Reshaping a nanobody against the UPF0102 protein BABL1_gene_376

Our target is the UPF0102 protein BABL1_gene_376, from Candidatus Dependentiae: MKDKITLGLEGENLVAQYLEDKGFEIIDKNYRTKYGEIDIIARNNDLISFVEVKLRQNPKFYLSDLISLSKQNKIIRTALNYTMVKGLSNYILRFDVALVEVFNDTVNINYIENAFTKLD

Our starting binder is a nanobody of 115 residues: QVQLQESGGGLVQAGGSLRLSCAASGSGVSRRSMTWYRQAPGKQREWVATMYSSGLPTYASSVEGRFTLSRDNAKNTVYLQMNSLKPEDTAVYYCNLYRKEQAYWGQGTQVTVSS

The site centres on a target helix bearing N13, Q17, E20 and D21, and a neighbouring strand bearing I26, D28 and K29. The binder brings its three CDR loops and some framework to it, with R32 forming a salt bridge to the target's D21. Numbering runs sequentially along each chain, without an antibody scheme.

All structures here are computed, and every verdict on binding is a prediction drawn from a modelled interface, not a measurement. Each step alters the best design so far, which we call the parent. The changed residues are always the binder's, and the partners they touch are the target's.

We begin with S33H, T35L, Y52L and K100N. S33 hydrogen-bonds to the target's E20, T35 to Q17, and the backbone of K100 to D21. Y52 bonds to N13 and lies against A16, E20, I26 and K29. Predicted affinity decreases sharply, and the model cannot place the binder reliably. Crowding from histidine or the loss of threonine's hydroxyl could be responsible, but we cannot separate the four changes.

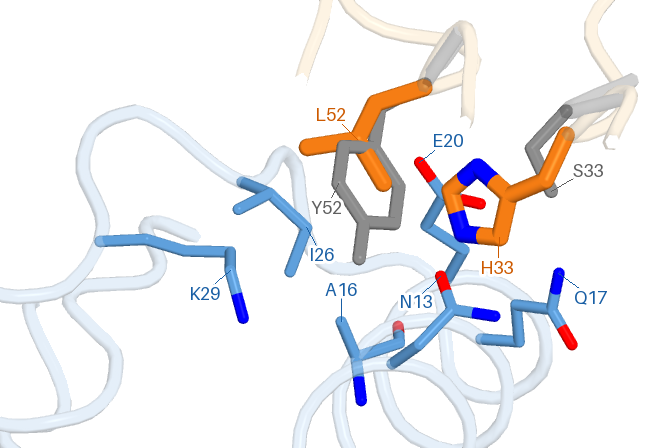
Y52L and S33H overlaid on the parent's pose near target N13, E20 and I26, with old side chains gray, new ones orange and target residues blue. Here and below, any dashes link polar atoms that lie close in one sampled model; the discussion ignores those that don't recur across predictions.

Step two makes Y52F, S53Y, S54R and Y98F. Y52 spans helix and strand, S53 hydrogen-bonds to E20, S54 to the backbone of I26, and Y98 rests on Q17. This is predicted to weaken binding greatly, with no dependable pose. Removing several hydrogen-bonding hydroxyls from CDR2 while adding bulk may be too disruptive.

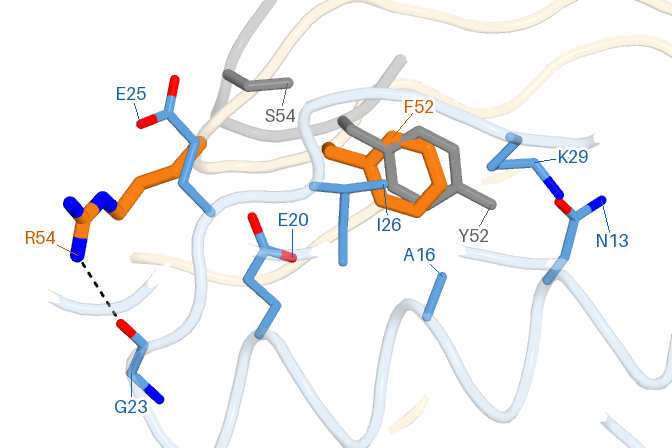
Y52F and S54R near target N13, E20, E25 and I26.

Step three combines T35N, Y52L, S53R and K100N, at the positions bonded to the target's Q17, N13, E20 and D21, respectively. The modelled interface improves, and this becomes the parent. N35 keeps the bond to Q17, L52 makes a smaller, hydrophobic contact with A16 and I26, and R53 and N100 retain backbone bonds to E20 and D21. Framework Y37 gains a bond to the target's E10 and W47 reaches T6, though several other contacts lapse. The binder seems to settle differently as a whole. Since Y52L and K100N also appear in step one, their company evidently matters.

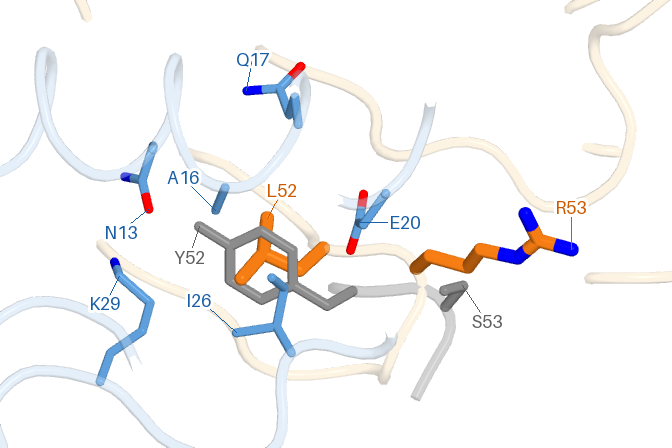
Y52L and S53R near target A16, E20 and I26.

Next come R53Y and S54Q. R53 lies along the target's E20 and bonds to it through the backbone, while S54 only grazes E20 and I26. Predicted affinity decreases. Both new side chains merely skim the target, the backbone bond is gone, and the binder's T58 leaves L9. The pair may hold CDR2 less snugly against the helix.

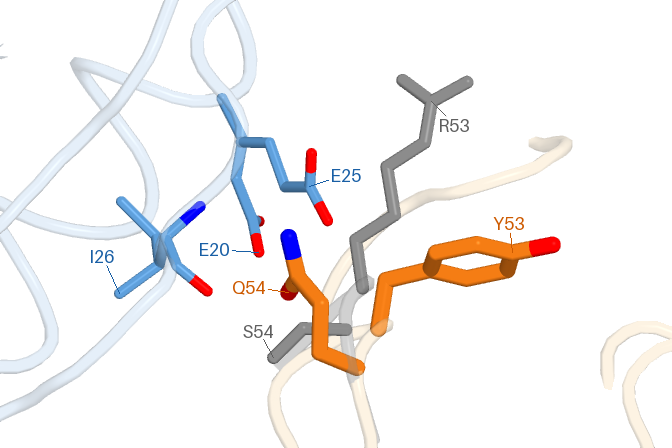
S54Q and R53Y beside target E20, E25 and I26.

Step five pairs the reversion N35T with A103N. N35 bonds to the target's Q17, and A103 has no lasting partner. The modelled interface deteriorates. T35 still bonds to Q17 and N103 finds nothing, but the network shifts: the binder gains bonds to N13 and Q17 while losing those from S33 to E20 and Y37 to E10. Asparagine at 35 may support the better arrangement, although it is not tested alone.

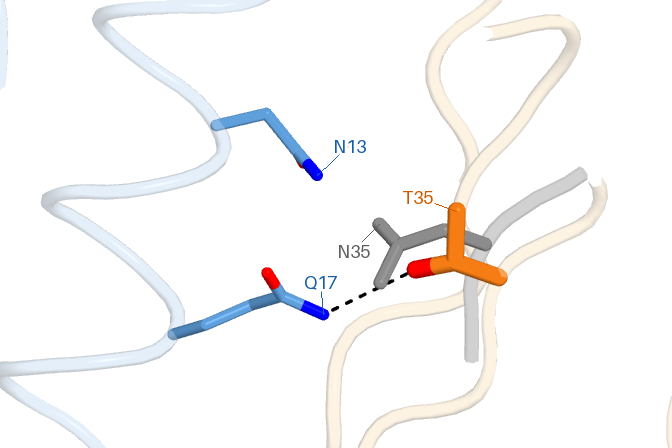
N35T beside target N13 and Q17.

Now we try T50R, Y98D, N100R and E101Y. T50 touches the target's N13, Y98 touches L14, E101 touches Y18, and the backbone of N100 bonds to D21. Binding is predicted to weaken severely, and no convincing complex emerges. An aspartate facing hydrophobic L14, or a long arginine in threonine's space, could each be costly.

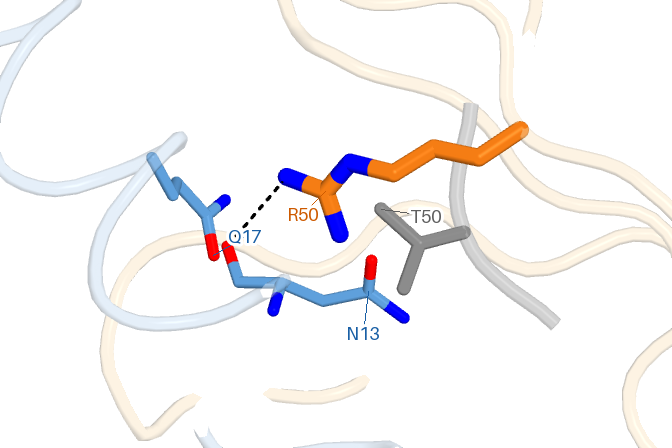
T50R near target N13 and Q17.

Step seven brings R53Y, T58A, N100S and E101Q. R53 and N100 make backbone bonds to the target's E20 and D21, T58 touches L9 and bonds to K29, and E101 meets Y18. Predicted affinity decreases steeply. The binder adopts a different pose, with Y53 against the target's F103 and N108, and Q101 bonded to D21. Alanine cannot supply the side-chain bond at 58, which may help unseat the original arrangement.

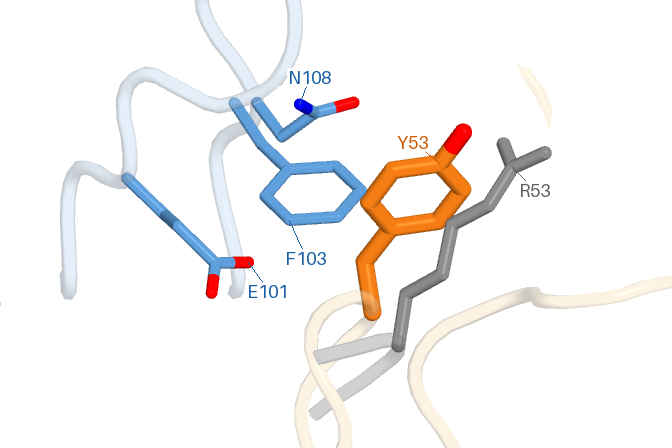
R53Y near the target's E101, F103 and N108, with the parent overlaid on the variant's pose.

In step eight the changes are S33K, R53H, T58N and Y59F. S33 touches the target's Q17 and, like R53, bonds to E20. T58 contacts L9 and K29, and Y59 brushes L9. The modelled interface deteriorates badly, leaving the pose uncertain. Lysine might seem a natural partner for E20, but position 33 sits close against the helix and may lack room for it.

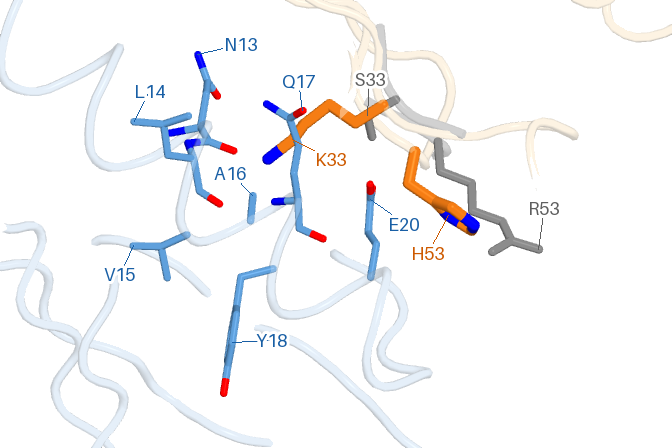
S33K and R53H overlaid on the parent's pose, near target Q17 and E20.

Step nine takes S54Y, L56I, Y59L and E101P. The first three positions make only glancing contact, with the target's E20, I26 or L9, while E101 rests on Y18. A large loss of binding is predicted, without a trustworthy pose. Such light contacts explain little, though proline could distort CDR3 and tyrosine could crowd the CDR2 turn.

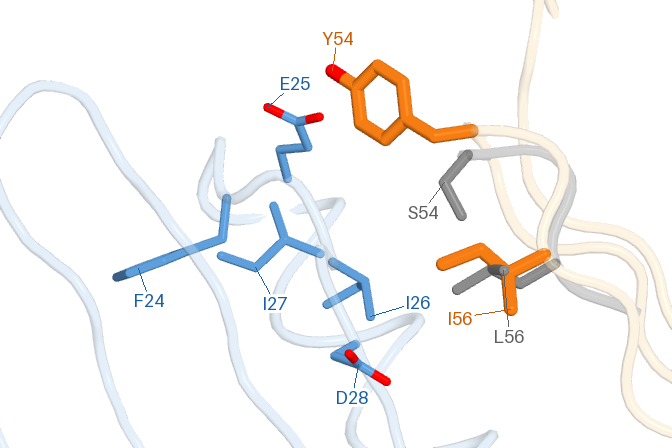
S54Y and L56I beside target E25, I26 and D28.

Step ten tries R53Y with T58S, where R53 engages the target's E20 and T58 contacts L9 and K29. Predicted affinity is essentially unchanged, so we keep the parent. Y53 preserves the backbone bond to E20, S58 bonds to N13, and the binder's S54 picks up bonds to E20. Tyrosine at 53 can therefore be accommodated in this setting, and arginine's charge appears dispensable.

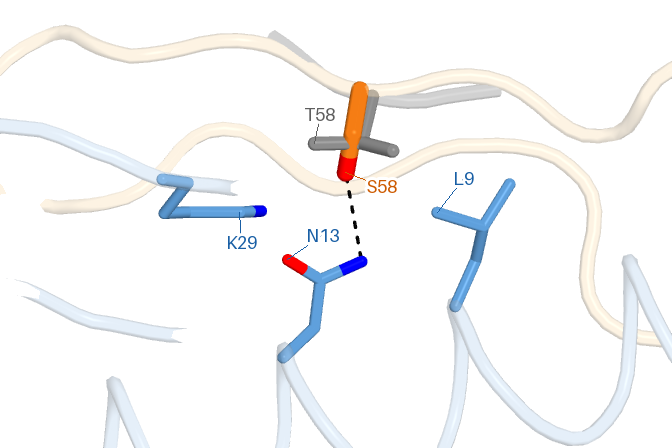
T58S among target L9, N13 and K29.

Then we have S33G, N35S, L52F and Y98W. S33 and N35 bond to the target's E20 and Q17, L52 covers A16 and I26, and Y98 touches L14. Predicted affinity decreases drastically, and the model settles on no clear placement. Trimming two polar contacts while enlarging two packing residues plausibly spoils the fit along the helix.

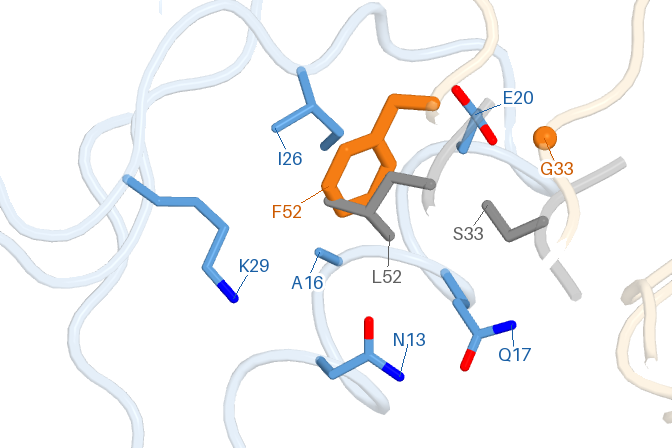
L52F and S33G near target A16, Q17, E20 and I26.

Step twelve introduces L52E, R53K, S54F and E101M. L52 sits on the target's A16 and I26, R53 on E20 and E101 on Y18, with S54 just skimming E20 and I26. These changes are predicted to weaken binding heavily, and no credible pose results. Glutamate at 52 is a likely contributor, putting negative charge on a hydrophobic patch close to the target's acidic E20.

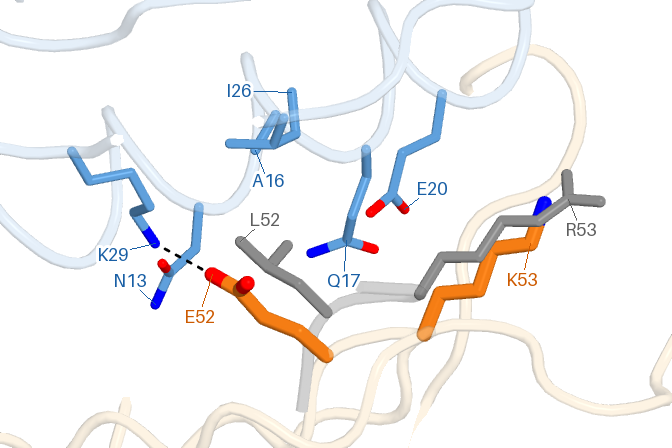
L52E and R53K near target A16, E20 and I26.

Step thirteen joins T58S to E101L. T58 touches the target's L9 and bonds to K29, and E101 lies against Y18. The modelled interface improves greatly, giving us a new parent. S58 bonds to N13, L101 packs against both Y18 and I109, and the binder's S54 regains its bond to the backbone of I26. Leucine suits that hydrophobic pair and removes a negative charge from near the target's D21. Because T58S also appears in the neutral step ten, E101L is the likelier driver, though neither is isolated.

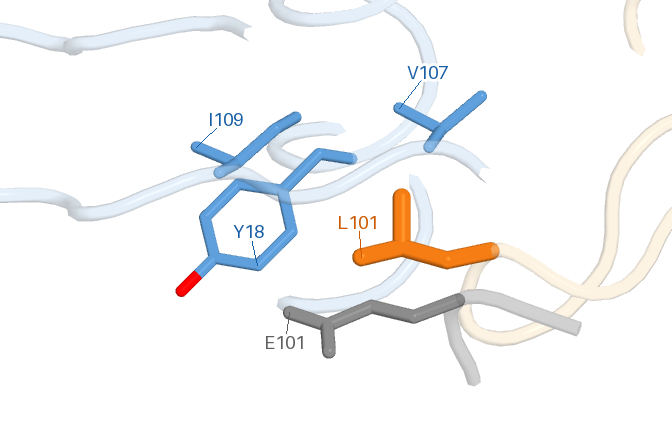
E101L beside target Y18, V107 and I109.

From here we make L52F, S54R, L56A and Y98W. L52 contacts the target's A16 and I26, S54 bonds to the I26 backbone, L56 covers I26 and D28, and Y98 meets L14 and V107. The modelled interface deteriorates drastically, with no reliable pose. As in step eleven, larger rings at 52 and 98 may not fit, and alanine also offers the strand less surface.

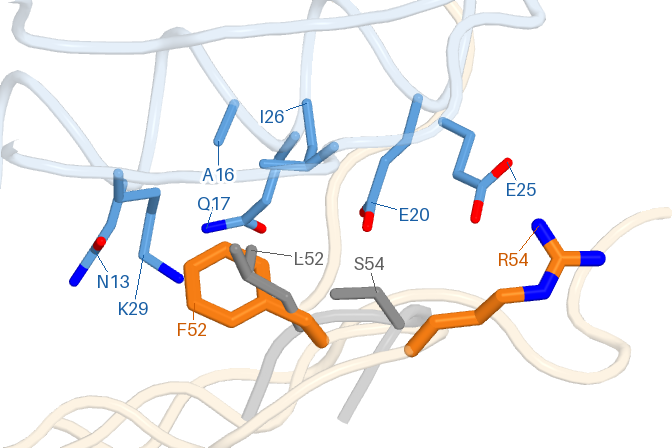
L52F and S54R near target A16, E25 and I26.

Step fifteen consists of M34L, Y98F and A103Y. M34 has no regular target contact, Y98 rests on L14 and V107, and A103 grazes D105. Predicted affinity increases, and all three changes are carried forward. F98 touches Q17 as well as L14 and V107, while Y103 reaches across L14, D105 and V107. L34 still has no partner. The two rings probably cover the hydrophobic patch more completely, although credit belongs to the set.

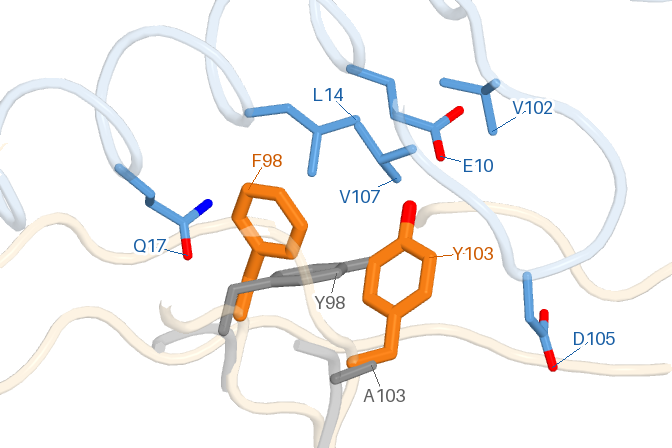
Y98F and A103Y around target L14, Q17, D105 and V107.

Step sixteen tests L52Q, L101R and Y103L. L52 touches the target's A16, I26 and K29, L101 touches Y18 and I109, and Y103 touches L14, D105 and V107. Binding is predicted to weaken dramatically, and the binder's position becomes uncertain. Two hydrophobic contacts turn polar or charged and a third shrinks, which likely undermines packing on both sides of the helix.

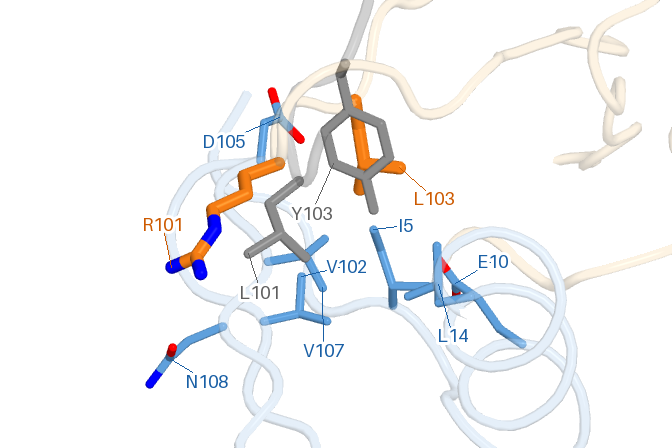
Y103L and L101R near target L14, D105 and V107.

We turn to S58L and R99Y. S58 now hydrogen-bonds to the target's N13 and K29, while R99 only brushes D21. Predicted affinity decreases by a wide margin. L58 touches the same partners but cannot bond to their side chains, and Y99 remains peripheral. The framework also loses contacts with the target's D3 and T6. Despite new bonds to N13 elsewhere, a small hydroxyl seems to suit position 58 better.

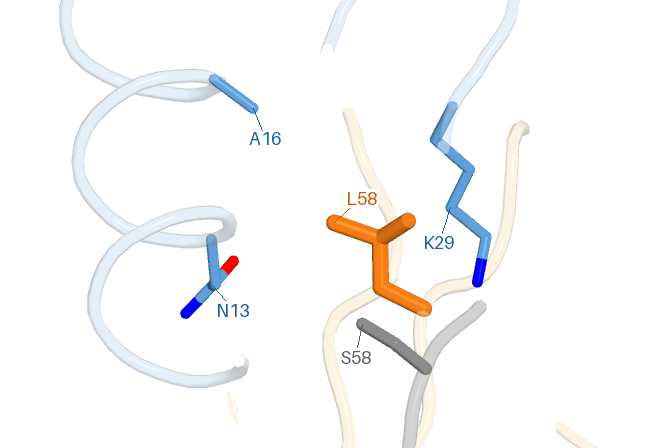
S58L beside target N13, A16 and K29.

Step eighteen makes L56I and the reversion F98Y. L56 lies over the target's I26 and D28, and F98 over L14, Q17 and V107. The modelled interface deteriorates markedly. I56 retains only I26, and Y98 only Q17. Earlier parents tolerate tyrosine at 98, so its hydroxyl may be awkward specifically beside the binder's Y103, or isoleucine's different branching may carry the cost.

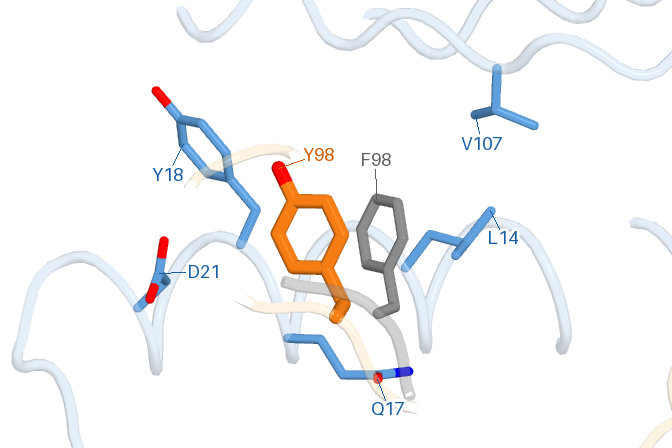
F98Y near target L14, Q17 and V107.

Step nineteen changes S33N, T50N and Y103F. S33 touches the target's Q17 and bonds to E20, T50 meets N13, and Y103 covers L14, D105 and V107. The combination is predicted to weaken binding. N50 and F103 keep their partners, but N33 loses the bond to E20, and the binder's S58 loses its bond to N13. Disturbance of this polar network seems a likelier cause than the missing tyrosine hydroxyl.

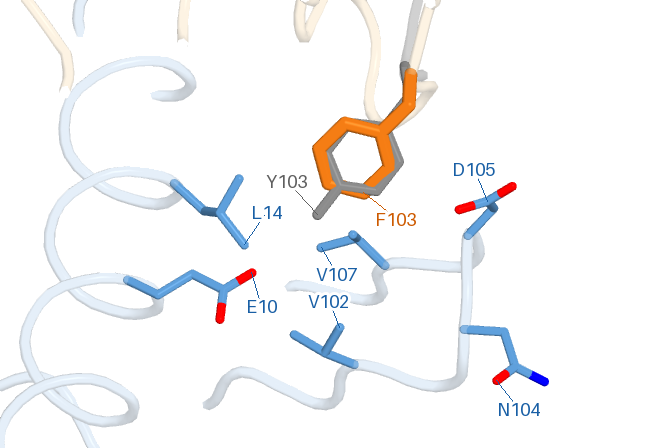
Y103F near target L14, D105 and V107.

The best design overall comes from step fifteen. It carries M34L, T35N, Y52L, S53R, T58S, Y98F, K100N, E101L and A103Y, has a confidently modelled interface, and is predicted to bind far more strongly than the start.

Its sequence is: QVQLQESGGGLVQAGGSLRLSCAASGSGVSRRSLNWYRQAPGKQREWVATMLRSGLPSYASSVEGRFTLSRDNAKNTVYLQMNSLKPEDTAVYYCNLFRNLQYYWGQGTQVTVSS

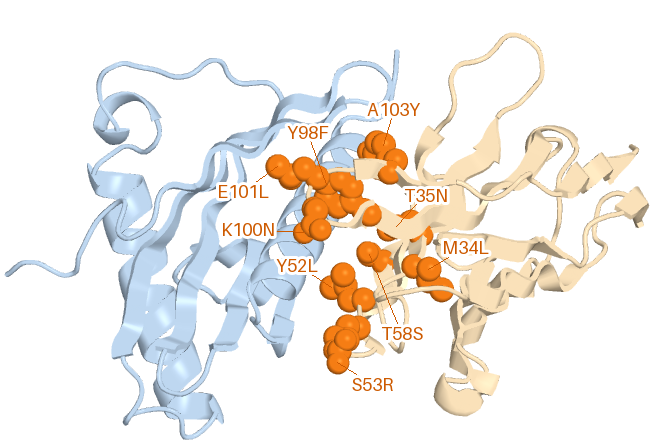
The whole final complex, with the target pale blue, the binder pale orange and side chains that differ from the start as orange spheres.

So what does this target want? Along its helix, the predictions favor compact polar binder residues: S33 for E20, N35 for Q17, and S58 for N13 and nearby K29. R32 supplies the salt bridge to D21, while positions 53 and 100 bond through their backbones to E20 and D21. Framework Y37, W47 and S61 extend the contact toward the target's E10, L9, T6 and D3.

On either side, the predictions favor well-fitted hydrophobic groups. Leucines at 52 and 56 cover the target's I26 and its neighbours, with S54 bonding to the strand's backbone. In CDR3, F98 and Y103 cover the target's L14 and V107, and L101 covers Y18 and I109.

The predictions argue against charge on those hydrophobic patches, larger side chains at 33 and 54, tryptophan at 98, and giving up the hydroxyl at 58. Since every change is tested alongside others, these preferences are inferences from combinations, and whether any of these designs really binds remains unknown.